A tryptophan on a β-strand, the only one in the site, was the landmark of this surface on a VOC family protein from Terasakiella sp. Aromatic and charged side chains shared the strands with it, and the surrounding loops mixed hydrophobic and acidic residues.

Target sequence: MDANVLGSFYWNELRVRNIEETKTFYHKLLGWQYEALTMEEGDTPYFLCKTGGQVVAGMFEMNEQKGFTSDIPPHWLGYIQVANVDACLKIAKSEKSEIYFGPFDIPEVGRIAVLQDKGGAPIGIITPCR

Starting design, a helical minibinder of 70 residues: QKKKKAQYEYALRILRAAYGDSEDFEKLKKQLAEYFEEKNDYGDDDKYYYYFVSSLTNFFALRSRLLRKR

The two are predicted to dock like this:
Amino acid sequence: MDANVLGSFYWNELRVRNIEETKTFYHKLLGWQYEALTMEEGDTPYFLCKTGGQVVAGMFEMNEQKGFTSDIPPHWLGYIQVANVDACLKIAKSEKSEIYFGPFDIPEVGRIAVLQDKGGAPIGIITPCR
Amino acid sequence: QKKKKAQYEYALRILRAAYGDSEDFEKLKKQLAEYFEEKNDYGDDDKYYYYFVSSLTNFFALRSRLLRKR
């Protein structure tokens, strides 16, 4: 996996409706193991998906508290590493792409945005913190 | 709408859980409030709030992982 390659996927996450079934599926399919991150008591966890001891993706269960209505199907969201999120957003706006979120700074993580490509697919972009 | 306020308040709770009562929390809280006010004209379009809340909660969880690597 090429780290630090601009234009490559930096983080990928899976949004699902049945987290335990999905965890079992990817364990059987890929040998994934999981680490649960719980930020607030009573919250459903964010799972770090691991292979060979390496964290390779995130996974979480969609619910209304996280902003997911029941009609949103399970899906992947990738975050592509870019040199400058704001420059990318200027290009996205000139292409008349919809910006769903951002730009937004998250200390110790990076500056992120989520937008829709011309085919209708959502995609994240991130300029990671050093 | 009531849904928007609930989502904003949830984001604040997650933010506080991730950063505590720190300078980073105060900066994030201010940024979140400004973003929410600036985008208040989105109306009832759930897809914006869907990406808004999910992006924040996911990256706050990822931040926890990154801190553990320190």

All structures and binding changes described here came from a computational model's assessment of each variant, not from measurement.

In the first trial, Gln7→Leu/Tyr48→Lys in the binder was expected to leave affinity for the target intact. Leu7 settled against the target's Gly67. Lys48 formed a salt bridge with target Glu98, but gave up the tyrosine's hydrogen bond to it and its packing against target Tyr100. The starting design remained the incumbent, the best design so far and the base for further mutations.

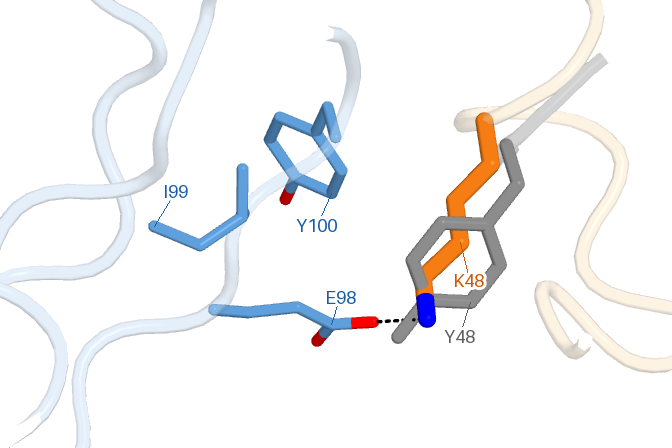
Tyr48→Lys, with the old side chain in gray, the new one in orange and target Glu98, Ile99 and Tyr100 in blue. In every panel, a dashed line is a polar contact in that particular model; the description keeps to bonds found in a majority of the models.

The Thr57→Ala/Leu67→Asn variant was predicted to be no different from the incumbent in binding. Thr57 had only grazed target Lys66, and position 67 brushed target Glu108 with either side chain, so there was probably little to lose. Neither mutation was kept.

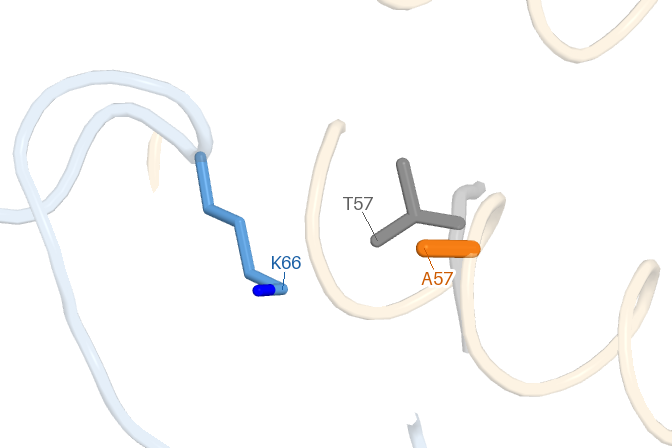
Thr57→Ala beside target Lys66.

The Gln7→Leu/Phe59→Ala form was modelled to grip the target more tightly and became the incumbent. Phe59 had lain against the target's Tyr79, Ile106, Val109, Ile112 and Ile126, whereas alanine reached only Ile106. Binder Asn58 now met target Tyr79, and Leu7 made only glancing contact. The bulky ring may have kept the third helix from seating well, though neither mutation was tested alone.

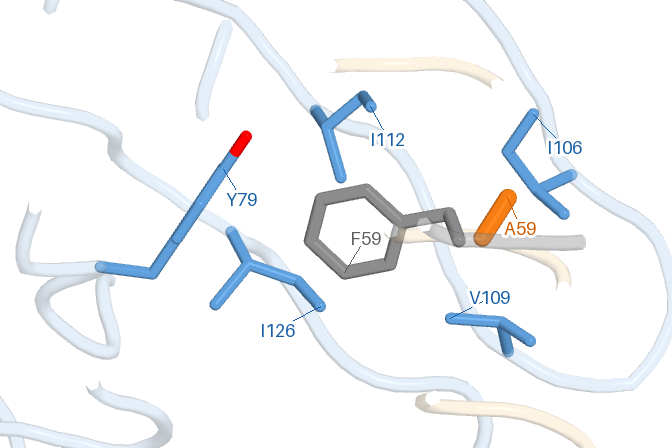
Phe59→Ala among target Tyr79, Ile106, Val109, Ile112 and Ile126.

Against the target, the Tyr48→Glu/Ser54→Phe variant was predicted to perform on par with the incumbent and was set aside. Phe54 added packing with the target's Arg15, Met62 and His75, while Glu48 put a negative charge beside target Glu98 where a hydrogen bond had been. The extra burial and the repulsion may have cancelled.

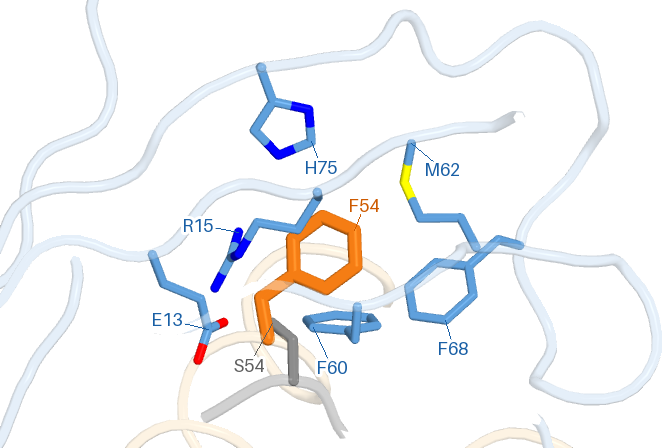
Ser54→Phe with target Arg15, Phe60, Met62, Phe68 and His75.

Leu32→Arg/Tyr48→Arg/Ser54→Val was expected to lower affinity and was dropped. In the incumbent, Leu32 rested on target Phe104, Tyr48 engaged target Glu98 and Tyr100, and Ser54 hydrogen-bonded to target Arg15, which a valine side chain cannot do. The variant could not be placed reliably on the target, so its contacts offered no explanation.

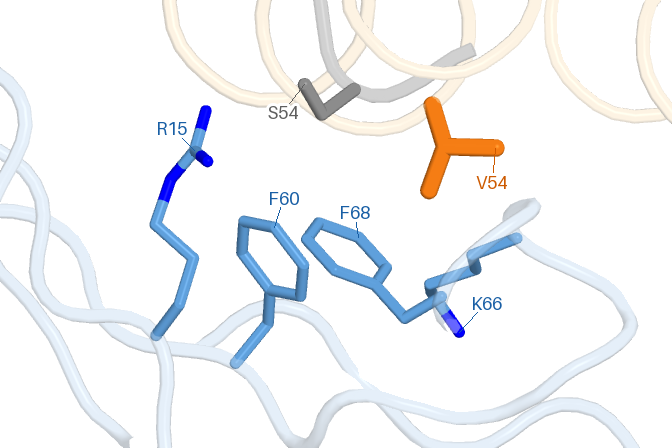
Ser54→Val laid onto the earlier design's pose, with target Arg15, Phe60, Lys66 and Phe68.

The Ala17→Lys variant was computed to be a stronger binder than the incumbent and replaced it. Alanine had simply touched target Met39. Lysine kept that contact and also hydrogen-bonded to the Met39 backbone. A long aliphatic stem ending in an amine plausibly suited a loop offering both a greasy side chain and an available carbonyl.

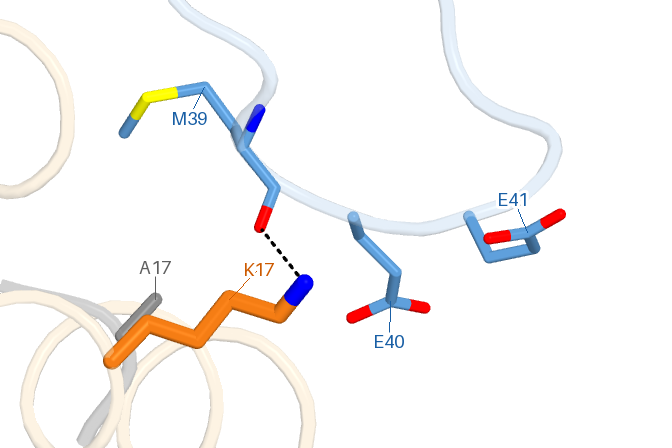
Ala17→Lys beside target Met39, Glu40 and Glu41.

The Tyr10→Phe/Tyr48→Lys form of the binder was predicted to grip less tightly and was discarded. Without its hydroxyl, binder position 10 lost a hydrogen bond to target Asp43, along with packing against target Glu40 and Gln65. Lys48 paired with target Glu98, but the salt bridge from binder Arg13 to target Glu40 disappeared. A looser hold on this acidic loop may have contributed.

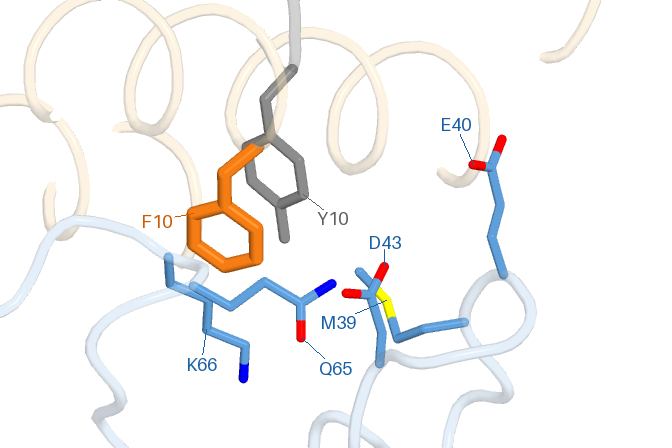
Binder Tyr10→Phe with target Glu40, Asp43, Gln65 and Lys66.

Against the target, the Tyr51→Phe variant performed on par with the incumbent in the predictions and was not adopted. Either ring lay against the target's Tyr100, Val114 and Pro122, suggesting that the hydroxyl added little on this largely nonpolar patch.

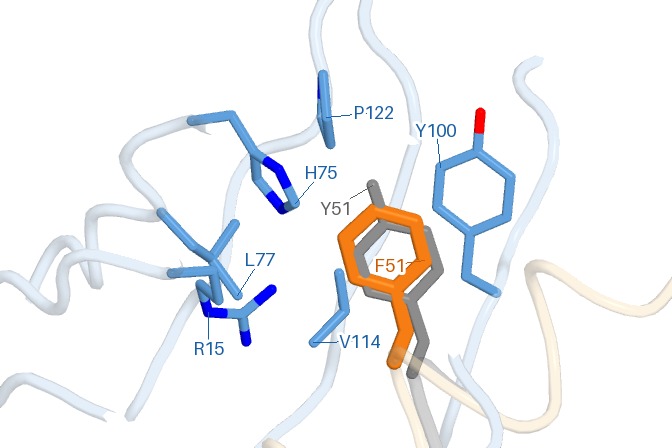
Tyr51→Phe with target Tyr100, Val114 and Pro122.

Thr57→Ile/Asn58→Ser was expected to raise affinity, and both mutations were carried forward. Thr57 had touched only target Met39, while isoleucine also reached the target's Tyr46, Phe60 and Phe68. Ser58 kept the asparagine's hydrogen bond to target Tyr79 and added bonds to target Glu13 and Arg15. The pair seemed to match a hydrophobic side chain to an aromatic cluster and a compact hydroxyl to a polar one, although their contributions could not be separated.

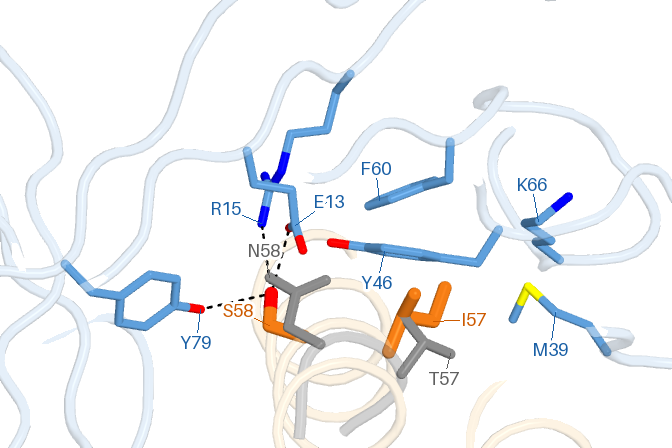
Thr57→Ile/Asn58→Ser with target Glu13, Arg15, Met39, Tyr46, Phe60 and Tyr79.

The Tyr19→Phe/Arg68→Lys variant was no different from the incumbent in predicted binding and was left behind. Phe19 traded a hydrogen bond to the backbone of target Pro107 for packing against target Ile106. Lys68 preserved the salt bridge to target Glu35 and also leaned on target Leu37, so both exchanges were conservative.

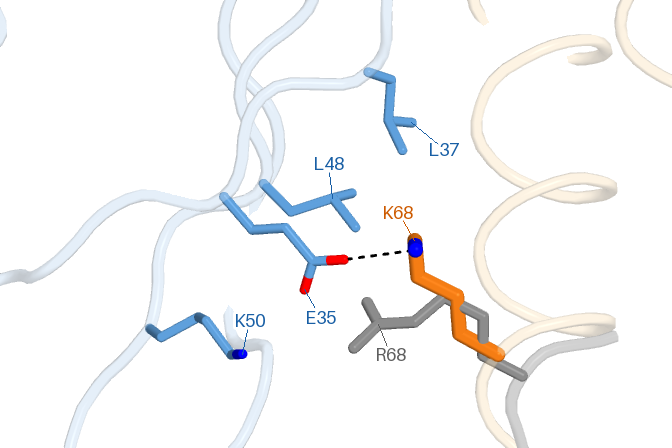
Arg68→Lys near target Glu35, Leu37, Leu48 and Lys50.

The Lys3→Ser/Ala6→Leu/Ser55→Ala form was computed to hold the target more tightly and took over as incumbent. Lys3 had rested on target Thr69. Ser3 instead hydrogen-bonded to the backbone of target Gly67, and Leu6 packed against that glycine where alanine had made no lasting contact. Glycine leaves its backbone accessible, which may have favored this close approach. Ala55 touched target Phe101 as serine had, with a less polar surface. No mutation could be credited individually.

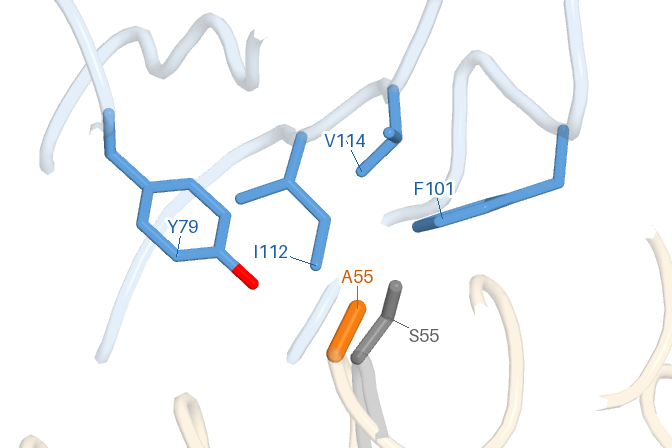
Ser55→Ala with target Tyr79, Phe101, Ile112 and Val114.

Against the target, the Tyr48→Lys/Leu62→Phe/Ser64→Met variant was modelled to perform about as well as the incumbent, which stayed. Phe62 retained the leucine's contacts with the target's Tyr10, Trp11 and Val109 and extended to its Tyr79 and Ile126. Met64 lay against target Leu37, which serine had scarcely reached, while Lys48 lost touch with target Glu98. Gains and losses may have balanced.

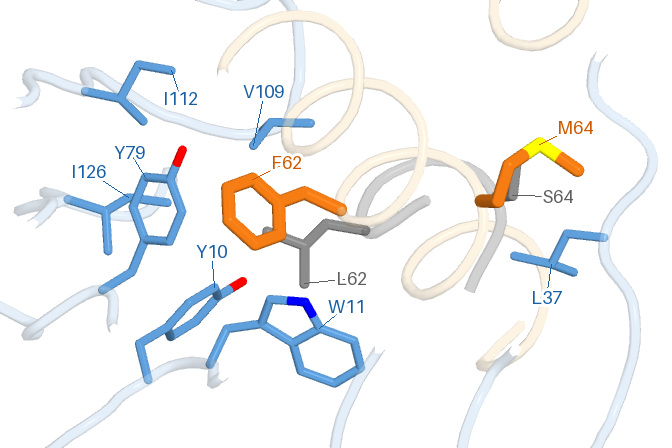
Leu62→Phe/Ser64→Met with target Tyr10, Trp11, Leu37, Tyr79, Val109 and Ile126.

Lys2→Trp/Tyr10→Arg/Phe52→Tyr in the binder was expected to lower affinity sharply and was rejected. Position 2 stayed clear of the target. Arg10 exchanged contact with target Lys66 for a hydrogen bond to the backbone of target Gln65, and Tyr52 no longer reached target Phe104. Binder Ser3 and Leu6 both let go of target Gly67, hinting that the first helix had shifted.

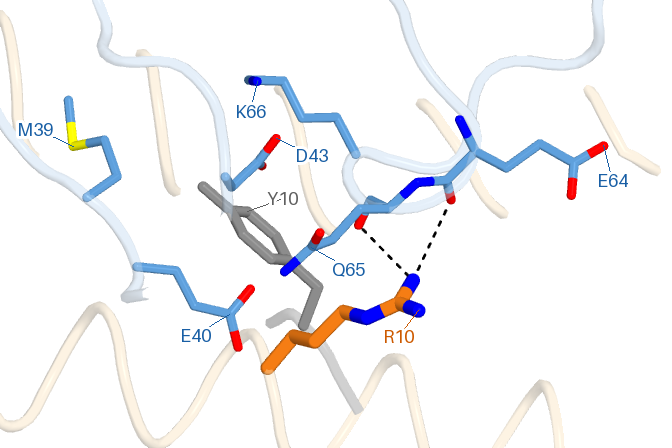
Binder Tyr10→Arg with target Glu40, Asp43, Gln65 and Lys66.

The Tyr48→Lys/Leu62→Phe variant was predicted to be a weaker binder than the incumbent and was not kept. Lys48 lacked the hydrogen bond to target Glu98, although Phe62 touched more of the target than leucine had. The same pair had been neutral alongside Ser64→Met, so methionine against target Leu37 had apparently offset its cost.

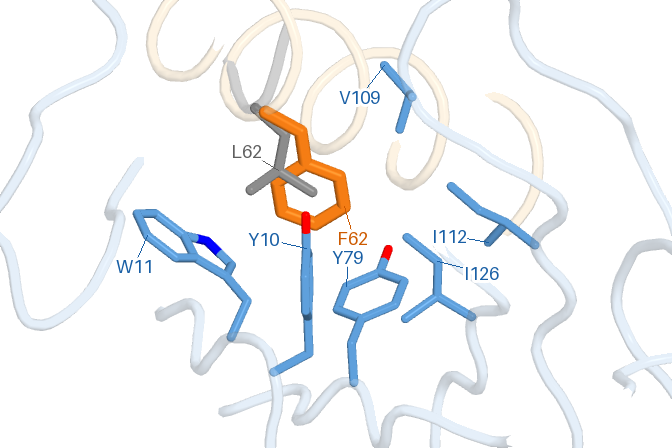
Leu62→Phe among target Tyr10, Trp11, Tyr79, Val109, Ile112 and Ile126.

The Leu6→Val/Leu28→Asn/Ala59→Val form was modelled to grip far less tightly and was abandoned. Val6 still touched target Gly67, but binder Ser3 lost its hydrogen bond there. Asn28 bonded to the backbone of target Asp105 while surrendering the leucine's packing against target Pro107. Val59 added contact with target Val109. Renewed crowding at 59 or polarity at 28 could each have contributed.

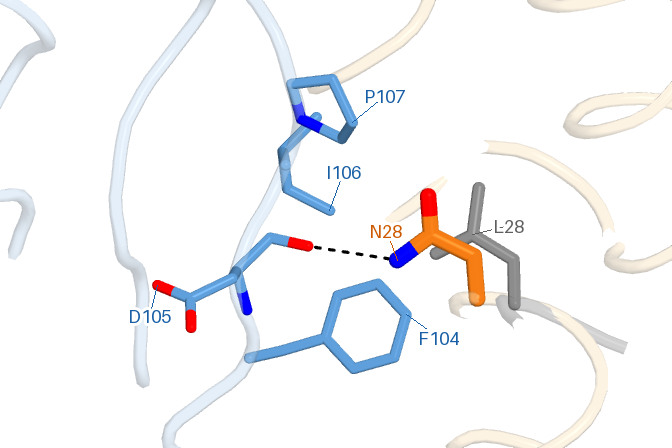
Leu28→Asn beside target Phe104, Asp105, Ile106 and Pro107.

Against the target, the Leu62→Phe/Arg63→Val variant was computed to perform worse than the incumbent and was dropped. Val63 could not replace the arginine's salt bridge to target Glu108, and Phe62 this time met only target Trp11 and Val109. Binder Ser58 also lost its hydrogen bond to target Tyr79.

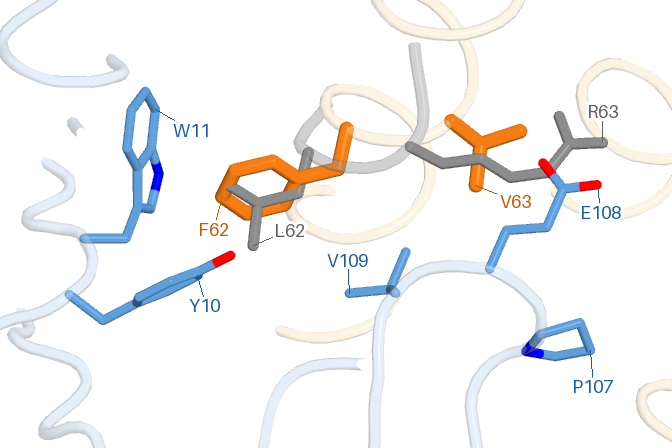
Leu62→Phe/Arg63→Val with target Tyr10, Trp11, Pro107, Glu108 and Val109.

Lys27→Glu/Arg63→Val was expected to reduce affinity, leaving the incumbent in place. Position 27 had no persistent target contact with either charge. Val63 touched target Val109, but the Glu108 salt bridge and the bond from binder Ser58 to target Tyr79 were again missing. Removal of Arg63 was the likely common cause, though it was never tested alone.

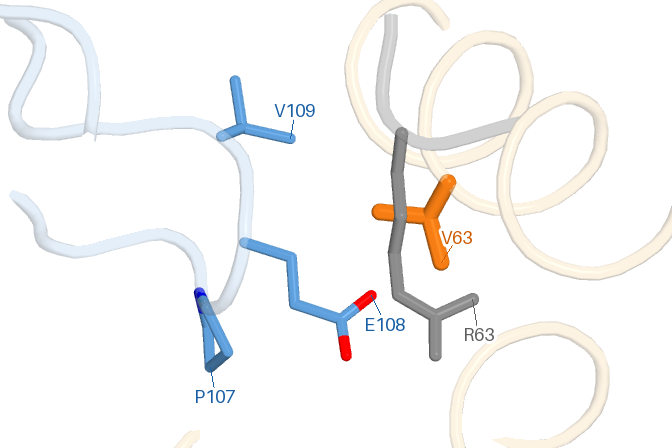
Arg63→Val beside target Pro107, Glu108 and Val109.

The Arg16→Lys variant was predicted to bind no differently from the incumbent and was not retained. The charge was conserved, and neither side chain engaged the target consistently.

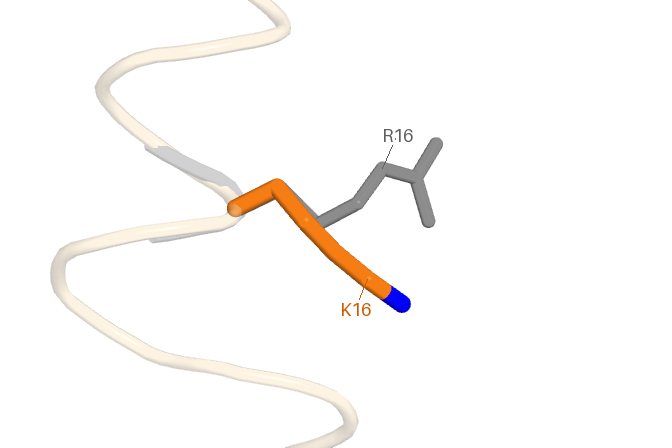
Arg16→Lys, with no target residue close enough to be drawn.

The best design overall carried Lys3→Ser/Ala6→Leu/Gln7→Leu/Ala17→Lys/Ser55→Ala/Thr57→Ile/Asn58→Ser/Phe59→Ala. It was predicted to bind far better than the starting design, with a confidently modelled interface.

Final sequence: QKSKKLLYEYALRILRKAYGDSEDFEKLKKQLAEYFEEKNDYGDDDKYYYYFVSALISAFALRSRLLRKR

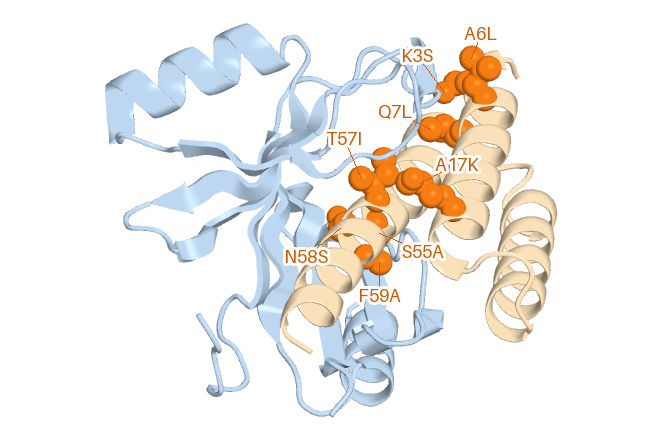
The final complex, with the target in pale blue, the binder in pale orange and side chains that differ from the start as orange spheres.

The predictions favored a binder whose third helix carried most of the interface, with side chains sized to their surroundings. The preferred combination had hydrophobic Ile57 against the target's Met39, Tyr46, Phe60 and Phe68, small polar Ser58 bonded to its Glu13 and Tyr79, and alanines at 55 and 59. Aromatic residues at 48, 51 and 52 covered the target's Tyr100, Phe101 and Phe104, with either tyrosine or phenylalanine serving at 51. Leucine at 62 sufficed for target Trp11, and positive charges at 63 and 68 met target Glu108 and Glu35. On the other helices, the favored design held the target's loops with Ser3 and Leu6 at Gly67, Tyr10 between Glu40 and Lys66, Lys17 at Met39, and Leu28 at Phe104 and Pro107.

The changes to avoid, all inferred from combined mutations, were replacing binder Tyr10 or Arg63, enlarging position 59, making position 28 polar, and pairing Lys48 with Phe62 without compensation. Larger side chains that touched more of the target did not reliably improve predicted binding.